Biochemist: A tyrosine sits on a helix of our target, a helix-turn-helix transcriptional regulator from Paenibacillus, and a minibinder of 88 residues is modelled against it.

The target is: MTIDVTKPLAHDDGFARMPNILFRMYPILDGFTLETVGLYGYLLSWRQNKSGHAMYGKVWLNQSDITAQTGLSAYKIRAHISVLEKYGLLKATKSRKVANKRIYEPLEPLTEAEFRAIYAEEMSAFQDRMDAADREIEEARDRLQLKQAEFEPEPKAS

The starting binder is: MSKEELIKAVDAIIELLDKKGLKGKKFKSIEEIEEFGVEAFDEIDPDKVFNYAIPLVFKELLREFERRGGKPMSLLEALRAYKRKLQQ

How do they meet?

Structural biologist: Every structure here is predicted, and every effect is a computed judgement of the interface, not a measurement. That tyrosine, target Y75, touches E34, V38 and F41 of binder helix 2 and F58 of helix 3. Binder D42 forms salt bridges with target R78 and R102, while binder Y52 reaches target D30, V83 and K86.

Biochemist: What does P55->L + K59->E do in binder helix 3?

Structural biologist: P55 rests on target A79, and K59 has no steady partner. The mutant scores above the start and becomes the working design. L55 still meets A79, and E59 hydrogen-bonds to target Y75. Binder N51 gains target S82 and E85, and binder L62 reaches Y75, though the F41 contact with A79 and a Y52 hydrogen bond to D30 disappear. Removing proline may steady the helix, but either replacement could be responsible.

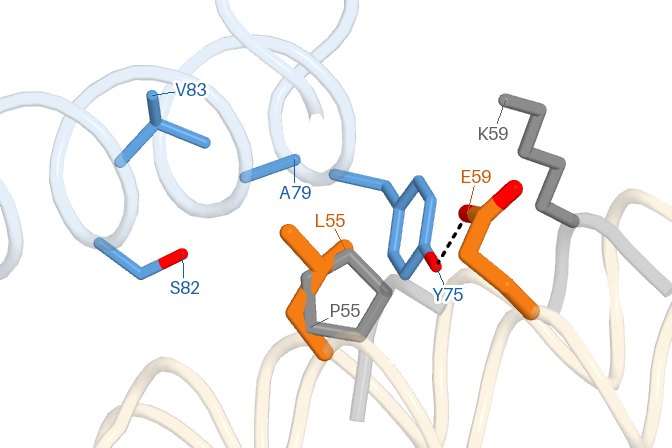
P55->L + K59->E, with old side chains gray, new ones orange, and target Y75, A79, S82 and V83 blue. The close-ups each come from a single predicted structure, whose polar contacts are dashed; the discussion ignores those that don't recur across predictions.

Biochemist: And N51->G + Q87->R?

Structural biologist: N51 lies against target S82 and hydrogen-bonds to E85; binder Q87, in helix 4, has no lasting contact. By the model, this mutant is far less likely to bind. It cannot be placed reliably. Glycine removes the amide and may loosen helix 3, although the arginine could contribute.

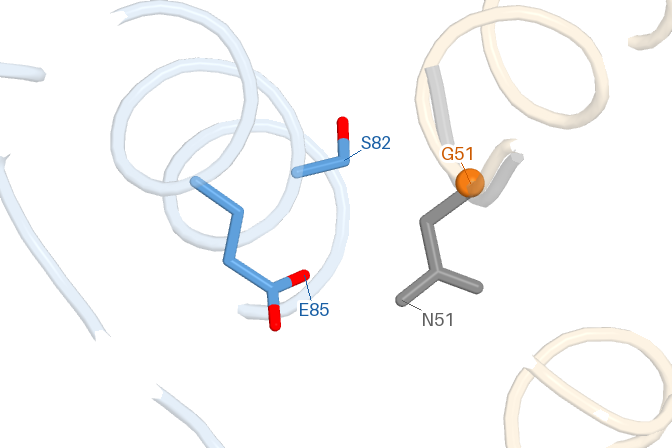
N51->G overlaid on the earlier pose, with target S82 and E85.

Biochemist: What about V38->D + F58->M?

Structural biologist: V38 nestles against target A74, Y75 and R78, and F58 against Y75. The pair is expected to hurt badly. No dependable complex emerges, perhaps because burying a carboxylate is costly and methionine lacks the ring that met the tyrosine.

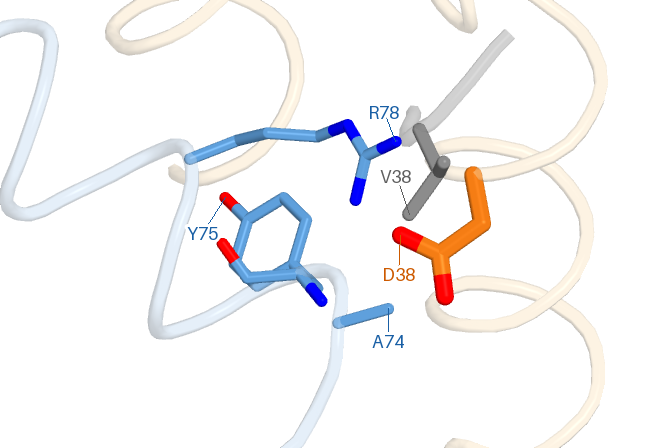
V38->D overlaid on the earlier pose, with target A74, Y75 and R78.

Biochemist: How does F41->W + D42->A fare?

Structural biologist: F41 touches target Y75 and R78, and D42 pairs with that arginine. This scores far below the working design. Its placement is uncertain, but alanine cannot make the salt bridge, and tryptophan may fit poorly.

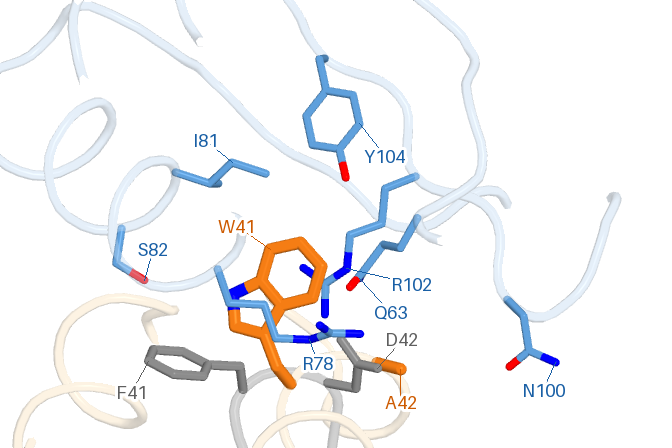
F41->W + D42->A among target residues including R78, S82 and R102.

Biochemist: Take E34->L + E59->F.

Structural biologist: Both glutamates meet target Y75, E34 by packing and E59 by a hydrogen bond. The model makes binding much less likely, and settles on no clear arrangement. Y75 may need polar neighbours as well as greasy ones.

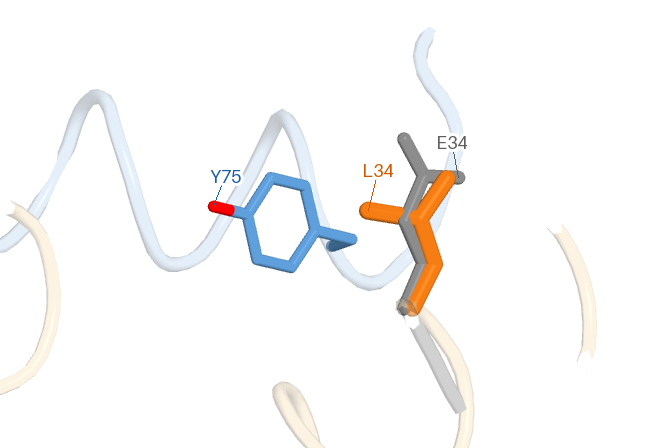
E34->L overlaid on the earlier pose, with target Y75.

Biochemist: What happens with P46->E + F50->S?

Structural biologist: Both sit in the loop between helices 2 and 3, without steady target contacts. The change is expected to help, and both replacements join the working design. E46 just grazes target A92 and K94, S50 finds no regular partner, and binder L55 adds target S82. Those contacts hardly explain the gain; the loop may simply position the helices better.

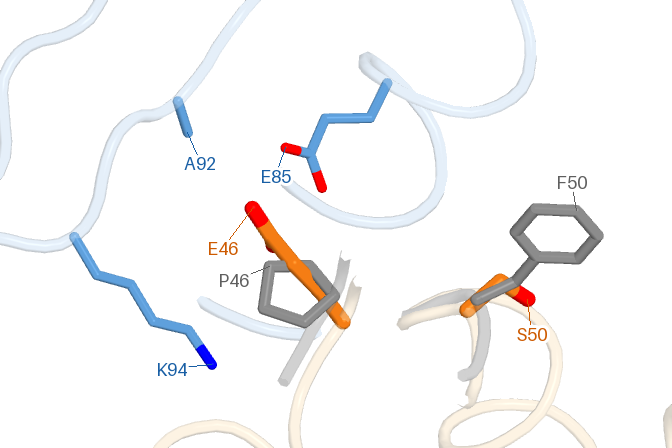
P46->E + F50->S with target E85, A92 and K94.

Biochemist: From there, F41->L + F58->H?

Structural biologist: Both rings lean on target Y75; F41 also meets target R78 and has a backbone hydrogen bond with K94. The mutant falls far below the working design. L41 and H58 keep the packing partners, but the K94 bond goes, as does binder N51's bond to target E85. Larger nonpolar rings probably fill this space better.

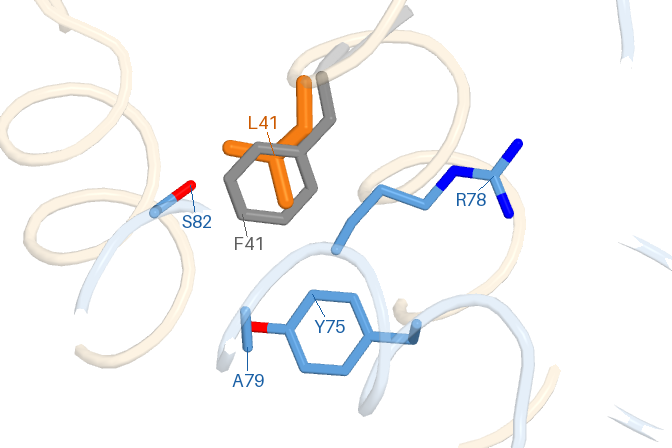
F41->L with target Y75, R78, A79 and S82.

Biochemist: And D42->E + L62->E?

Structural biologist: D42 bridges target R78 and R102, while L62 in helix 3 touches target Y75. Predicted binding becomes far less likely, with no trustworthy pose. Glutamate keeps the charge at 42 but changes its reach, and at 62 it puts another acid near binder E59. Either could matter.

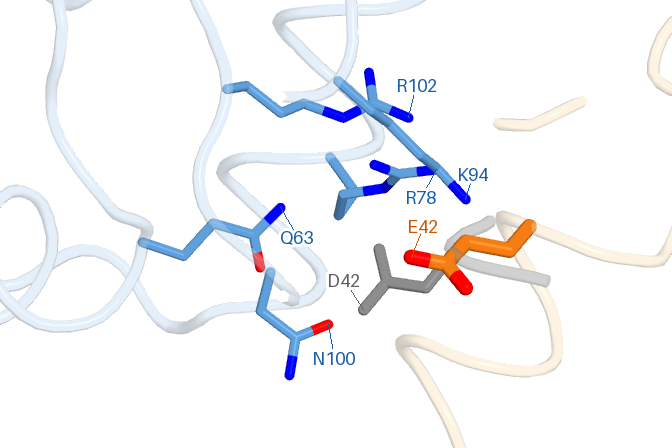
D42->E among target residues including R78, K94 and R102.

Biochemist: What of G37->P + E59->N?

Structural biologist: G37 only brushes target Y75, to which E59 hydrogen-bonds. These are expected to hurt greatly, and the binder's position is left unresolved. Proline probably distorts helix 2, and asparagine may be too short to reach the tyrosine.

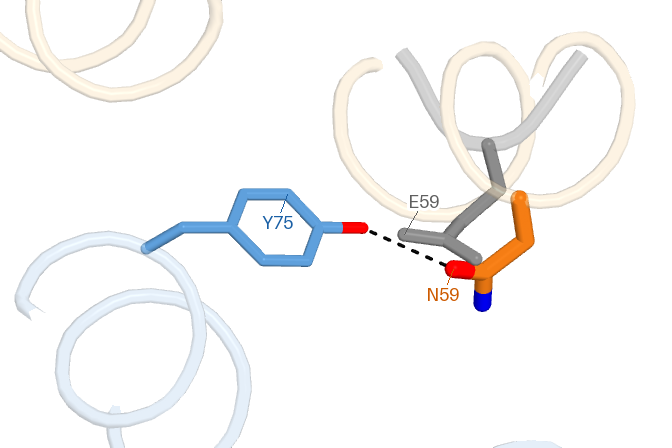
E59->N beside target Y75.

Biochemist: How about L55->K + E59->Q?

Structural biologist: L55 covers target A79 and S82, and E59 bonds to Y75. This one scores below the working design, though not drastically. K55 lies on target A79 and V83, binder Y52 regains a hydrogen bond to target D30, and Q59 merely skims Y75. Lysine's carbon chain may partly stand in for leucine, while the neutral amide seems a poorer partner for the tyrosine.

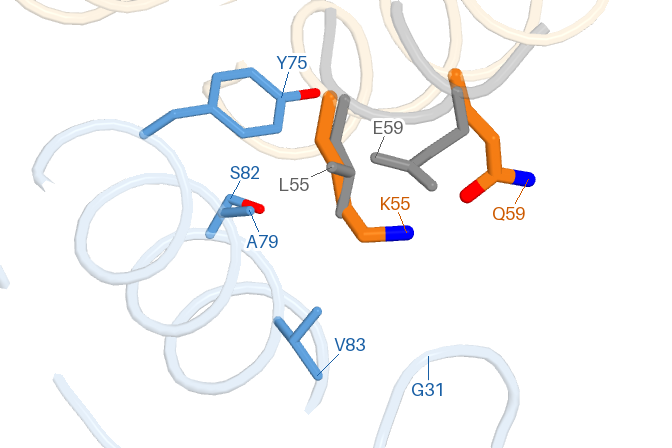
L55->K + E59->Q with target Y75, A79, S82 and V83.

Biochemist: What comes of E34->W + G37->F?

Structural biologist: E34 rests against target Y75, with G37 at the edge of contact. By the model, binding is much less likely. There is no convincing pose to inspect, but two bulky rings could crowd the tyrosine.

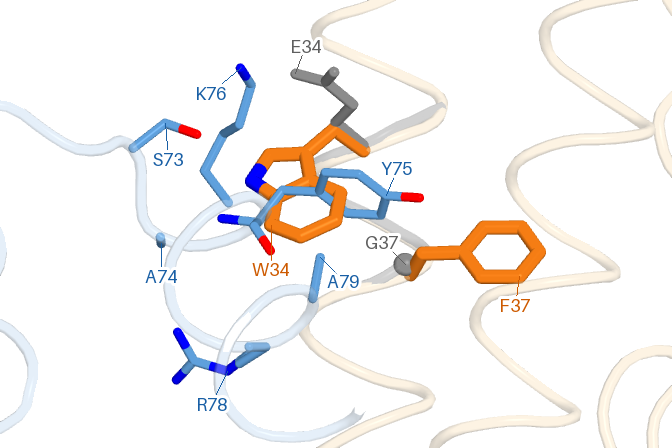
E34->W + G37->F overlaid on the earlier pose, with target A74, Y75, K76 and R78.

Biochemist: And E34->W + E59->Y?

Structural biologist: These replace the glutamates that pack against and hydrogen-bond to target Y75. The mutant scores far below the working design, again without a reliable placement. Added bulk or lost charge could explain it, and tryptophan's own share is unknown.

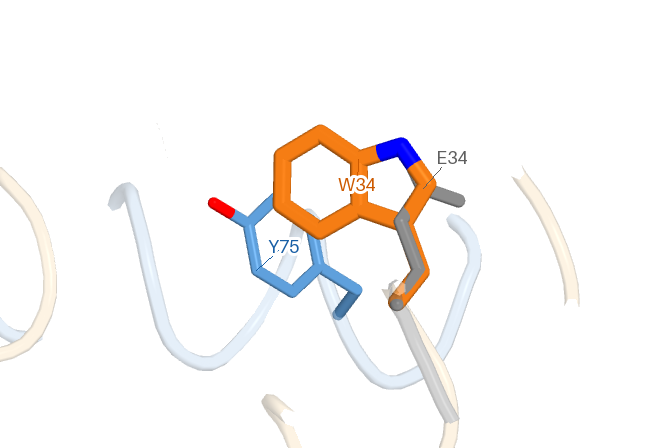
E34->W overlaid on the earlier pose, with target Y75.

Biochemist: What does D42->Q + Y52->F give?

Structural biologist: D42 pairs with target R78 and R102, and Y52 lies along target K86. The model expects this to hurt a great deal. Q42 touches R78 but makes no salt bridges. F52 meets target V83, K86 and Y87, and binder E46 picks up R102. However, binder V38, N51 and L55 lose target R78, E85 and S82, respectively. The new contacts apparently cannot make up for the old ones.

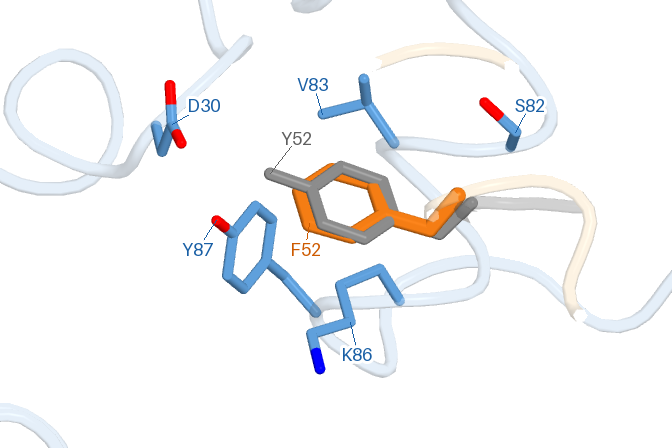
Y52->F with target D30, S82, V83, K86 and Y87.

Biochemist: Consider E34->L + D42->A.

Structural biologist: E34 adjoins target Y75, and D42 holds both target arginines. This mutant is far less likely to bind, by the model, and its docking is unclear. Removing two acids plausibly weakens the match to a positively charged surface.

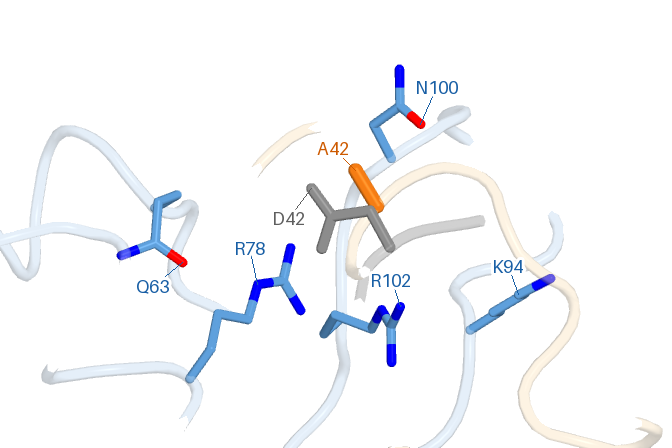
D42->A among target residues including R78, K94 and R102.

Biochemist: And F41->M + Y52->R?

Structural biologist: F41 contacts target Y75, R78 and K94, and Y52 contacts target K86. The result scores far below the working design. M41 retains Y75 and R78 but not K94. R52 hydrogen-bonds to target S82 and packs against K86, bringing like charges together. Binder L55 gains Y75, but binder V38, D42 and N51 lose their links to target R78, R102 and E85, respectively. Repulsion and the missing rings may shift the whole fit.

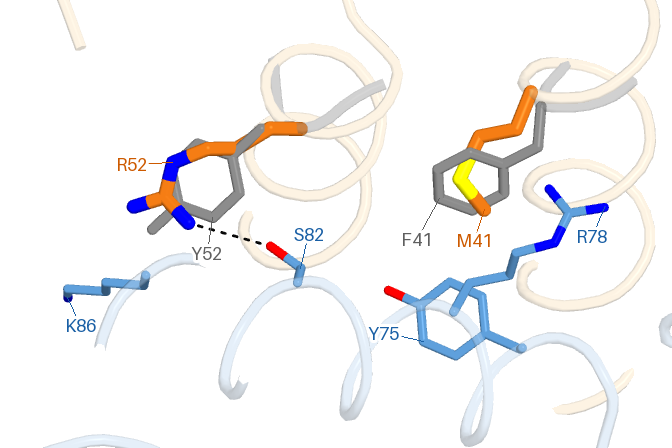
F41->M + Y52->R, the old binder overlaid on the new pose, with target Y75, R78, S82 and K86.

Biochemist: Which design comes out best overall?

Structural biologist: The one carrying P46->E + F50->S + P55->L + K59->E. It scores far above the start, with a confidently predicted interface.

Its sequence is: MSKEELIKAVDAIIELLDKKGLKGKKFKSIEEIEEFGVEAFDEIDEDKVSNYAILLVFEELLREFERRGGKPMSLLEALRAYKRKLQQ

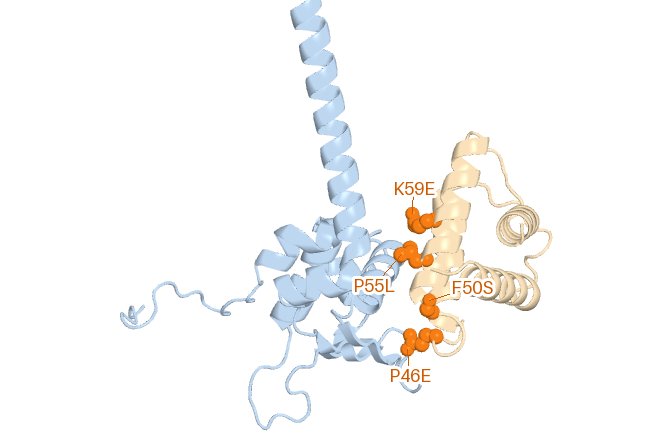
The final complex, with target pale blue, binder pale orange, and side chains that differ from the start as orange spheres.

Biochemist: So what does this target want from a binder?

Structural biologist: The predictions favor surrounding target Y75 with the binder's nonpolar V38, F41, F58 and L62, flanked by glutamates at 34 and 59, the latter making a hydrogen bond. They favor aspartate at binder 42 for target R78 and R102. Along binder helix 3, they prefer asparagine at 51 for target S82 and E85, tyrosine at 52 against target K86, and leucine at 55 over target A79 and S82, with a polar loop leading in.

They disfavor designs that crowd the target tyrosine, put charge into its nonpolar surroundings, swap out the phenylalanines at 41 and 58, remove the interface acids, set a positive charge by target K86, or add helix breakers to the contact helices. Since every replacement comes paired with another, each single-position preference remains an inference.